Designing an antibody Fv against a ProQ/FinO domain

The antibody covers a surface of helices, short strands and loops on a ProQ/FinO domain-containing protein from Enterobacteriaceae, where hydrophobic side chains lie among charged ones. VL lies mainly over the helices, while VH reaches across to the strands.

Target sequence: MEKVKSLFPHLRAESGGFLPLKIGITNDFAAFLTEHPETELTLDEWSCAISCITTRQVYLLRTAVAGIPRYGLDGLPAGQVSECDAQNARRWLAVREKQKLKMKTMQEQTASTEKIER

Starting design: VH: QVQLQESGPGLVAPSQSLSITCTVSGFSLTRYQVNWVRQPPGKGLEWLGMIYLDGKAVYNSALKSRLSISKDNSKSQVFLKMNSLHTDDTARYYCARLYDLRFDYWGQGTTLTVSS VL: DIVLTQSPASLSASVGETVTITCRASGNIIKALAWYQQKQGKSPQLLVYYASRLADGVPSRFSGSGSGTQYSLKINSLQPEDFGSYYCQHIFRKPFTFGGGTKLEIK

The two are predicted to dock like this:
């Protein structure tokens, strides 16, 4: 992830994290590696970093609004968030909210059990 | 320096049409999206719609039958058109830049009065 | 459509006081909330985005908080330049609606 930030600073939002990415940007990175063989980031490392980036809450929130621009490796707009992708992002955000509530309940139950031990 | 400036007719009769132009500088309409917002005298802000980078627009559903938003990227201009004006359309009209889920820059606004 | 209910609609306060303005959303907007200040006769100006991040140049006496459907803007130690109207807005899904506004006046 840090190497992606260093190589492609234009993909970052001013407020931190990443702007919505171009569909197919991994193919563009593969082409970039062909032209820049000295690059110290492999395609596998890229794919792992992109998976982490695109599953973060701030990224999901940025992609939850249809029509928001997507950005390619050159930092220029390359398409936009579709209504389908926006609906999917909103569904994932709802799933994360349910998971946070479930974990909070489990923590409260565990804390109550530990207090009884005394 | 990011700037947006609205210009319009000021006074229009009922049932006629409105055309307001938002001229932008310091950023490109190929990279940022512009929204329209209005504010009736003494009242709150109402979102009217936005134009996407590809030139398609989305509108406030209550007004969409009367609204049209378009742009000319080469002239750095965004256009708001509204048909069948009522006196209720009297308001200050703003354009604003959308960036990363916020309206970070606004124009000064232009007042439209709809009166006989 | 997501409706933002802002309260109070108006508020009188003295310089040096601390005030809190609330914004309730009709559905979860997951911190996709901005606050704007509008002084009389002027355009709105961004204060806060993502519910709690201050825009550049905004004094630290302003703070935003909240999550889910409940959000607030707090102004510590009011200054004369803080009087005006305040609006919340969500940018979670279109339409990007605004709250009804809060007018903050000098007591």
């Amino acid at each position: 992830m840090e190497k992606v930030k260093s190589l492609f600073p234009h993909l970052r939002a001013e407020s931190g994290g990443f702007l919505p990415l171009k569909i197919g940007i991994t193919n563009d990175f593969a082409a970039f590696l062909t032209e820049h063989p000295e690059t110290e980031l492999t395609l596998d490392e890229w794919s792992c970093a992109i998976s982490c980036i695109t599953t973060r809450q701030v990224y999901l929130l940025r992609t939850a609004v249809a029509g928001i621009p997507r950005y390619g490796l050159d930092g220029l707009p390359a398409g936009q968030v579709s209504e389908c992708d926006a609906q999917n992002a909103r569904r994932w955000l709802a799933v994360r909210e349910k998971q946070k509530l479930k974990m909070k309940t489990m923590q409260e139950q565990t804390a109550s059990t530990e207090k009884i031990e005394r | 320096q990011v700037q947006l400036q609205e210009s319009g007719p000021g006074l229009v009769a009922p049932s006629q049409s409105l055309s307001i132009t938002c001229t932008v500088s310091g950023f490109s309409l190929t990279r940022y999206q512009v929204n329209w917002v209005r504010q009736p005298p003494g009242k709150g802000l109402e979102w009217l719609g936005m134009i996407y980078l590809d030139g398609k627009a989305v509108y406030n559903s209550a007004l969409k039958s009367r609204l049209s938003i378009s742009k000319d990227n080469s002239k750095s201009q965004v256009f708001l058109k509204m048909n069948s004006l009522h006196t209720d359309d009297t308001a200050r009209y703003y354009c604003a830049r959308l960036y990363d889920l916020r309206f970070d820059y606004w124009g000064q606004g232009t007042t439209l009065t709809v009166s006989s | 459509d997501i409706v933002l209910t802002q309260s109070p609609a108006s508020l009188s306060a003295s310089v040096g006081e601390t005030v809190t303005i609330t914004c309730r959303a009709s559905g979860n907007i997951i911190k996709a909330l901005a606050w704007y200040q509008q002084k009389q006769g002027k355009s709105p100006q961004l204060l806060v985005y993502y519910a709690s991040r201050l825009a550049d140049g905004v004094p630290s006496r302003f703070s935003g908080s909240g999550s889910g459907t409940q959000y607030s803007l707090k102004i510590n130690s009011l200054q004369p330049e803080d009087f005006g109207s305040y609006y919340c807005q969500h940018i979670f899904r279109k339409p990007f609606t605004f709250g009804g506004g809060t007018k903050l006046e000098i007591k």

Numbering is sequential along each chain. Antibody residues are labelled VH or VL, and unlabelled residues belong to the target. All structures and outcomes here are computed predictions, not measurements. Each round modifies the working design, the best so far, and is compared with it.

Round 1. Problem: In CDR-H3, VH Y99 rests against E14 and hydrogen-bonds to its backbone, while VH R102 grazes E14 and S15. What do VH Y99L and VH R102W do? Solution: They are predicted to weaken binding and are dropped. The leucine only brushes E14, the tryptophan only brushes S15, and VL Y50 loses its hydrogen bond to R62. Hydrophobic side chains probably suit this polar loop poorly.

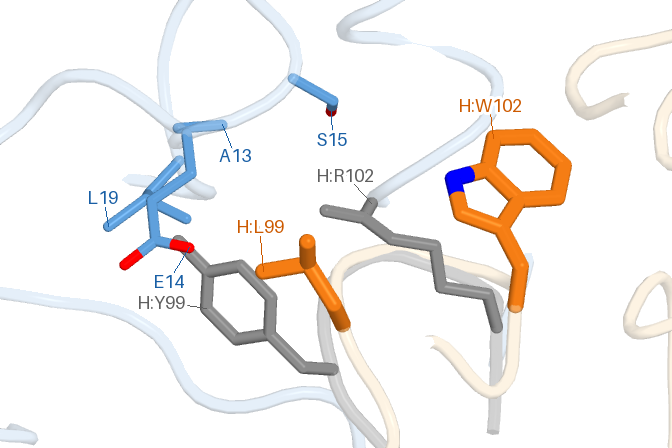
VH Y99L and VH R102W near A13, E14, S15 and L19, with old side chains gray, new ones orange and target residues blue. In every panel, a dashed line is a polar contact in that particular model; the text goes by what most predictions agree on, which may be fewer bonds.

Round 2. Problem: VH T30 in CDR-H1 skims P77, and VH D100 in CDR-H3 hydrogen-bonds to S15 and forms a salt bridge with R62. How do VH T30N and VH D100F fare? Solution: Predicted binding weakens greatly, so neither stays. The antibody cannot be placed reliably. Phenylalanine cannot pair with the charge of R62, a likely cause, though the substitutions are not tested separately.

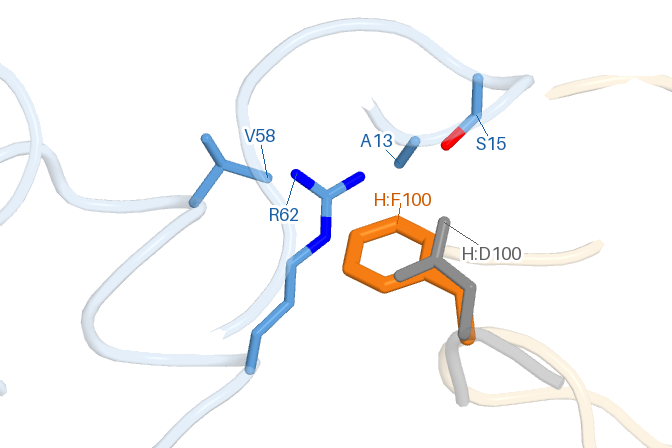
VH D100F laid onto the earlier pose, near S15, V58 and R62.

Round 3. Problem: VL R53 in CDR-L2 hydrogen-bonds to the S15 backbone, and VL R93 in CDR-L3 sits near the similarly charged R90. What follows from VL R53P and VL R93D? Solution: Predicted binding is about unchanged, and the working design stands. The aspartate forms a salt bridge with R90, while the proline makes no lasting contact. Gain and loss may cancel, or both may matter little.

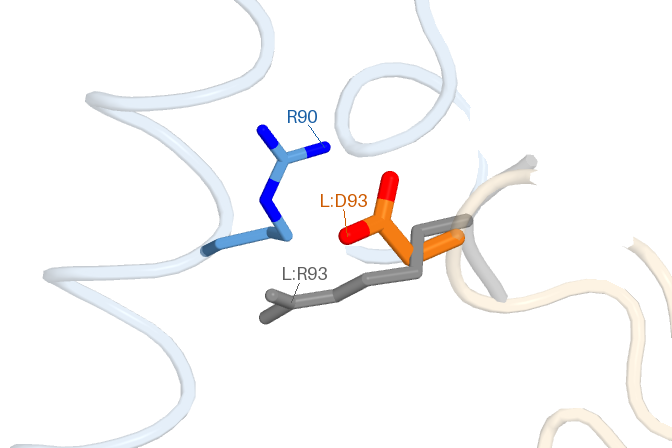
VL R93D beside R90.

Round 4. Problem: VH R31 in CDR-H1 lies against P77 and hydrogen-bonds to the G75 backbone and, through its own backbone, to Y71. VH L101 in CDR-H3 rests on L61. What about VH R31T with VH L101E? Solution: The pair is predicted to weaken binding sharply and is discarded. No dependable pose emerges. Burying a charge against hydrophobic L61 is plausibly costly, although losing the arginine may contribute.

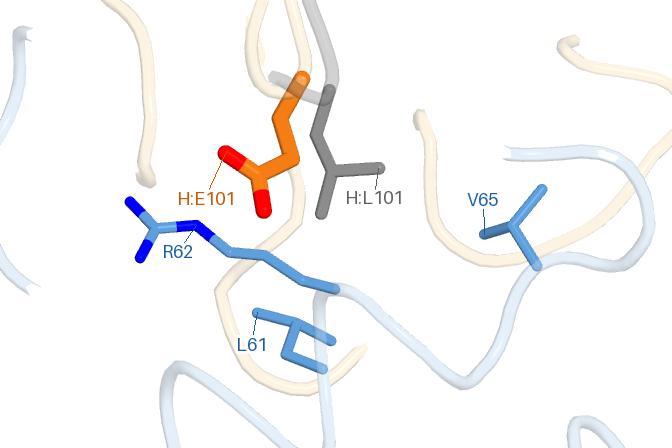
VH L101E laid onto the earlier pose, near L61, R62 and V65.

Round 5. Problem: VH L53 in CDR-H2 contacts P69 and P77, and VL I30 in CDR-L1 contacts L93. What happens with VH L53I and VL I30Y? Solution: They are predicted to strengthen binding, and both enter the working design. The tyrosine spans helical residues L61, L93 and E97, and its backbone hydrogen-bonds to Q57. The isoleucine keeps P69 and trades P77 for Q80, which VH D54 now also leans on. Broader packing probably outweighs the hydrogen bonds lost to Y71 and E14, but neither substitution can take sole credit.

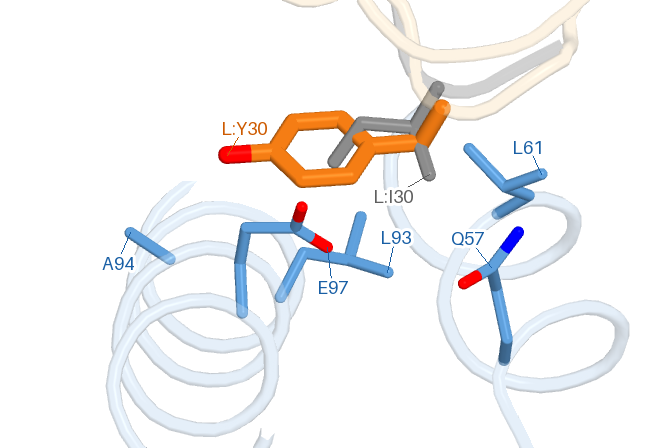
VL I30Y among Q57, L61, L93 and E97.

Round 6. Problem: VL Y50 in CDR-L2 lies against V58 and L61, and VL F92 in CDR-L3 against L61 and R90. What do VL Y50W and VL F92R bring? Solution: Binding is predicted to weaken greatly, and both are rejected. The pose is uncertain. Arginine would put a positive charge near R90 and remove a ring from L61, while tryptophan might crowd the helix.

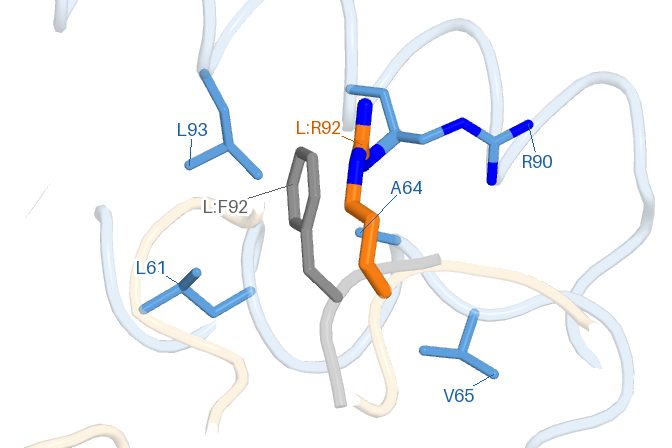
VL F92R near L61, A64, R90 and L93.

Round 7. Problem: VH D54 in CDR-H2 touches and hydrogen-bonds to Q80, while VL F92 contacts L61 and R90. How do VH D54N and VL F92W compare? Solution: Modelled binding is far weaker, so the working design stays. No trustworthy contacts are available to explain this. Both substitutions look conservative, but the larger ring may not fit, or the aspartate's charge may matter.

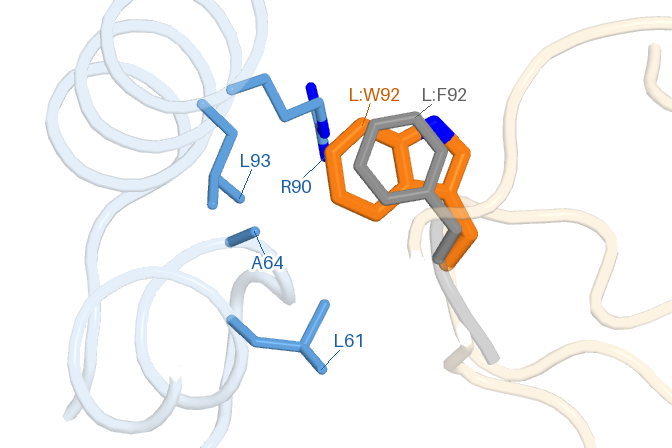
VL F92W near L61, A64, R90 and L93.

Round 8. Problem: VL I29 in CDR-L1 grazes L61, and VL R53 rests on S15 and hydrogen-bonds to its backbone. What is the effect of VL I29G and VL R53K? Solution: They are predicted to weaken binding and are set aside. Lysine keeps the hydrogen bond, but glycine has no stable contact, and VL A32 leaves L61 even as VL F92 gains A64. Removing the isoleucine side chain may loosen CDR-L1.

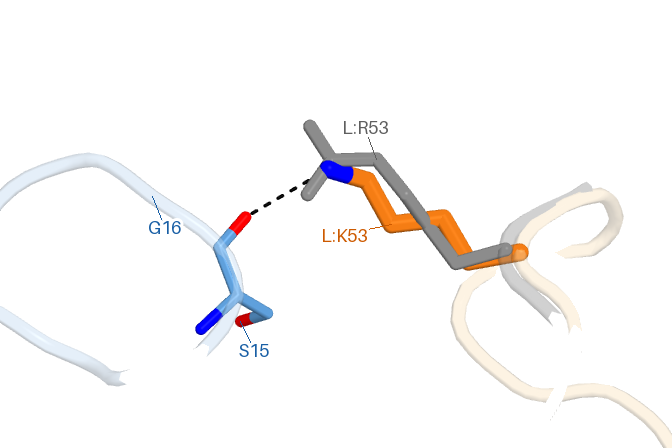
VL R53K beside S15 and G16.

Round 9. Problem: VH Q33 in CDR-H1 hydrogen-bonds to the G67 backbone and touches I68, while VH R102 skims E14. What comes of VH Q33Y and VH R102Q? Solution: Much weaker binding is predicted, and neither is kept. The complex has no reliable arrangement. Tyrosine may be too bulky against the strand, and glutamine removes a positive charge near acidic E14.

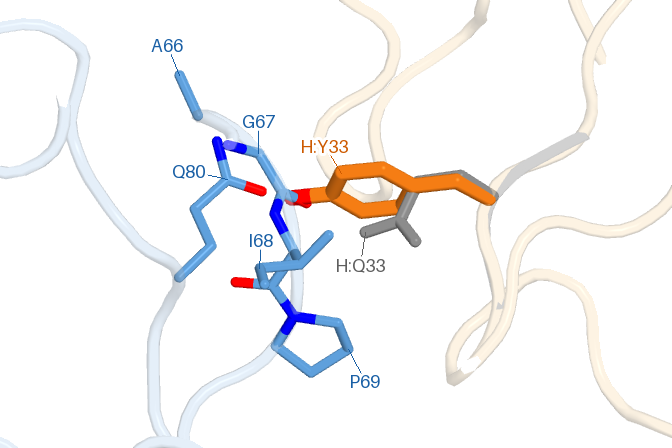
VH Q33Y laid onto the earlier pose, near G67, I68 and P69.

Round 10. Problem: VL I29 lightly touches L61, and VL R93 lies along R90. What do VL I29L and VL R93Q change? Solution: Predicted binding holds about level, and the working design is retained. Each new residue repeats its predecessor's contact, suggesting that leucine can fill the isoleucine's role and that contact with R90 does not require arginine.

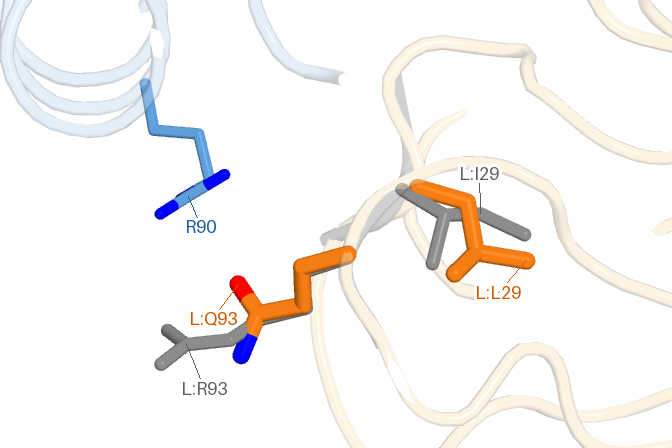
VL R93Q and VL I29L, with R90 drawn.

Round 11. Problem: VH R31 contacts P77, while VL Y30 covers L61, L93 and E97 and hydrogen-bonds through its backbone to Q57. How do VH R31V and VL Y30M fare? Solution: They are predicted to weaken binding greatly and are dropped. Valine still meets P77, and methionine keeps L93 and E97 but loses L61 and Q57. A flexible chain may replace a broad ring poorly, though the lost arginine could also matter.

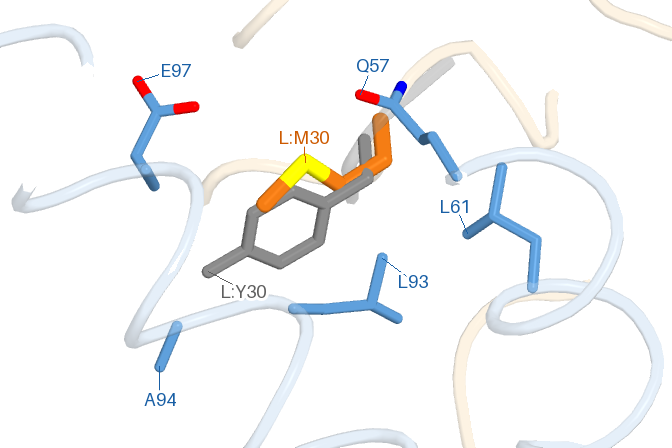
VL Y30M among Q57, L61, L93 and E97.

Round 12. Problem: VH D54 touches and hydrogen-bonds to Q80, and VH Y99 now only brushes E14 and L19. What happens with VH D54V and VH Y99K? Solution: Predicted binding falls steeply, and both are discarded. The antibody's placement is unresolved. Valine's side chain cannot hydrogen-bond to Q80, which offers one explanation, but lysine might also disturb CDR-H3.

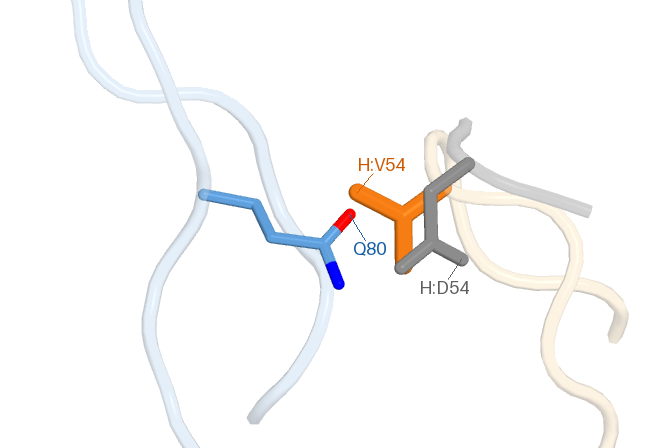
VH D54V laid onto the earlier pose, beside Q80.

Round 13. Problem: VH I53 sits against P69 and Q80, and VH L101 against L61. What follows from VH I53M and VH L101Y? Solution: The pair is predicted to weaken binding severely and is not adopted. Without a dependable pose, the cause is uncertain. Both replacements are longer and may overfill spaces suited to compact, branched side chains.

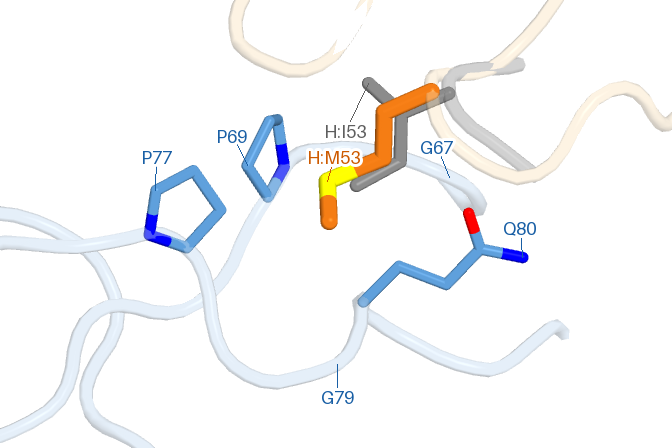
VH I53M near P69, P77 and Q80.

Round 14. Problem: VH D100 pairs with R62 and hydrogen-bonds to S15, while VL R53 touches S15 and bonds to its backbone. What about VH D100Y with VL R53Y? Solution: Binding is expected to weaken greatly, so the working design stands. The pose is unreliable. As in round 2, an aromatic ring displaces the acidic partner of R62, making the lost salt bridge a reasonable suspect.

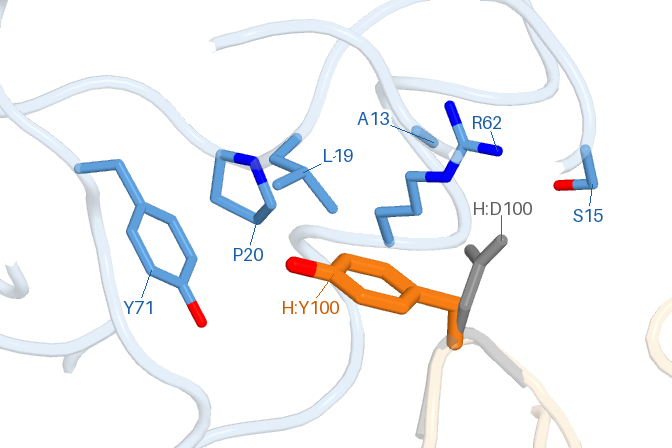
VH D100Y laid onto the earlier pose, near S15, L19, R62 and Y71.

Round 15. Problem: VH M50 in CDR-H2 grazes V65 and A66, and VL Y30 meets Q57, L61, L93 and E97. What do VH M50L and VL Y30V do? Solution: They are predicted to weaken binding sharply and are rejected. No firm pose results. Valine probably lacks the reach to cover the helices, although the leucine's effect cannot be separated.

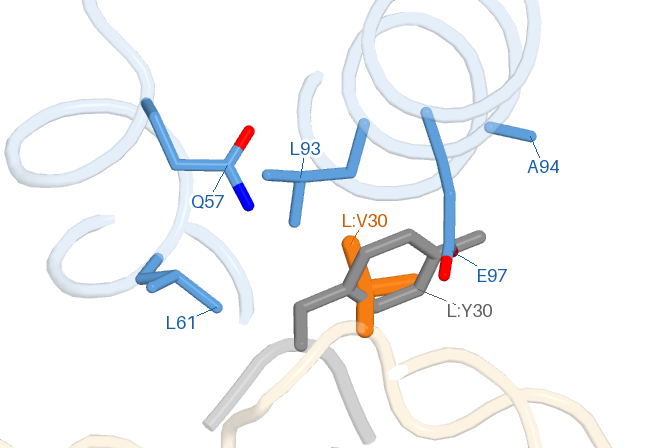
VL Y30V near Q57, L61, L93 and E97.

Round 16. Problem: VH V58 in CDR-H2 has no lasting target contact, and VL Y50 rests on the target's V58 and L61. What comes of VH V58T and VL Y50F? Solution: Predicted binding strengthens, and both join the working design. Threonine stays clear of the target, and phenylalanine keeps the target's V58. VH Y52 gains a hydrogen bond to the A66 backbone, VH Q33 shifts from G67 and I68 to P69, and VH I53 takes over P77 from VH R31. Dropping the hydroxyl may suit the hydrophobic patch, but the contacts give no clear explanation.

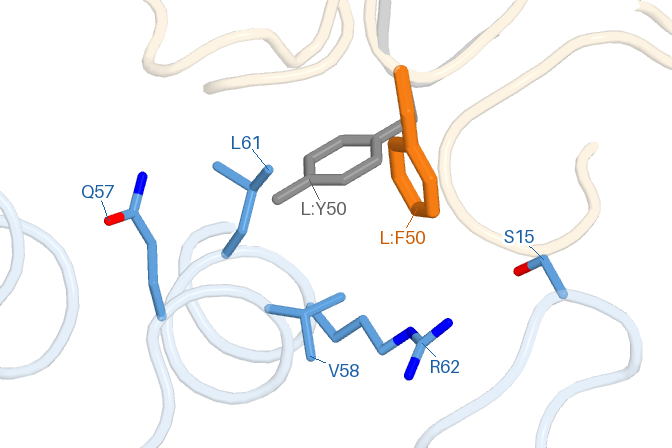
VL Y50F near the target's S15, V58, L61 and R62.

Round 17. Problem: VH Q33 now rests on P69, and VL R53 hydrogen-bonds to the S15 backbone. How do VH Q33P and VL R53T fare? Solution: They are predicted to strengthen binding and are carried forward. Proline keeps P69, while threonine only skims S15. VH R31 regains P77, and VH Y52 and VH D54 settle against Q80, though VH I53 leaves P77 and hydrogen bonds to A66 and E14 disappear. Proline may stiffen CDR-H1 in a shape that fits the strands, but its contribution is not isolated.

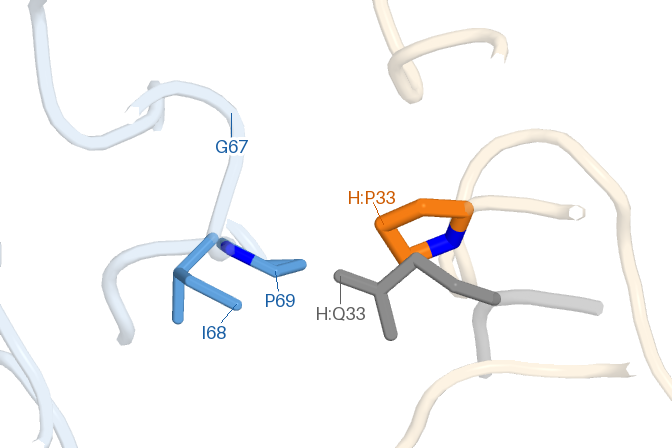
VH Q33P beside G67, I68 and P69.

The best design overall carries VH Q33P, VH L53I, VH V58T, VL I30Y, VL Y50F and VL R53T. It is predicted to bind far more strongly than the starting design, and its interface is modelled with confidence.

Final design: VH: QVQLQESGPGLVAPSQSLSITCTVSGFSLTRYPVNWVRQPPGKGLEWLGMIYIDGKATYNSALKSRLSISKDNSKSQVFLKMNSLHTDDTARYYCARLYDLRFDYWGQGTTLTVSS VL: DIVLTQSPASLSASVGETVTITCRASGNIYKALAWYQQKQGKSPQLLVYFASTLADGVPSRFSGSGSGTQYSLKINSLQPEDFGSYYCQHIFRKPFTFGGGTKLEIK

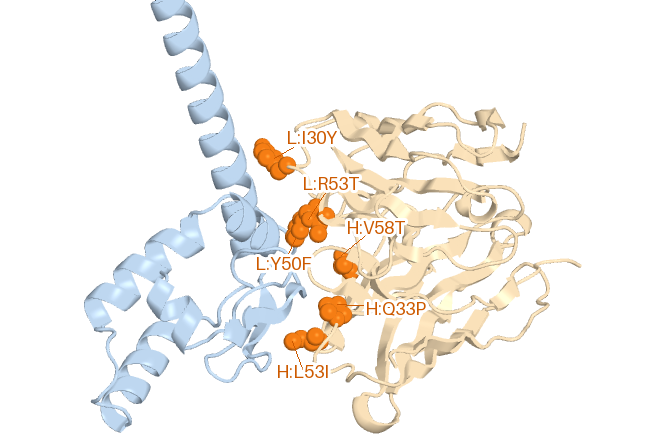
The whole final complex, with the target pale blue, the antibody pale orange and side chains that differ from the start as orange spheres.

What does this target want from a binder? Since substitutions come in pairs, preferences at single positions are inferences. Over the helices, the predictions favor well-fitted hydrophobic and aromatic side chains. VH L101, VL A32, VL F50 and VL F92 surround L61, VL F96 covers V65, and VL Y30 lays a broad ring across L93 and E97. Along the strands, they favor compact residues at P69, here VH P33 and VH I53, flanked by VH Y52 on A66, G67 and Q80 and by VH R31 on P77.

The favored polar contacts are VH D100 with R62, VH D54 with Q80, and VH R102, which ends in a salt bridge with E14. VL position 93 appears tolerant, and the hydrogen bond from VL position 53 to S15 seems dispensable.

The predictions disfavor designs that put charge against L61, replace either of those aspartates, shrink VL Y30, place glycine at VL position 29, or introduce larger or longer side chains at VH positions 33, 53 and 101 or VL positions 50 and 92.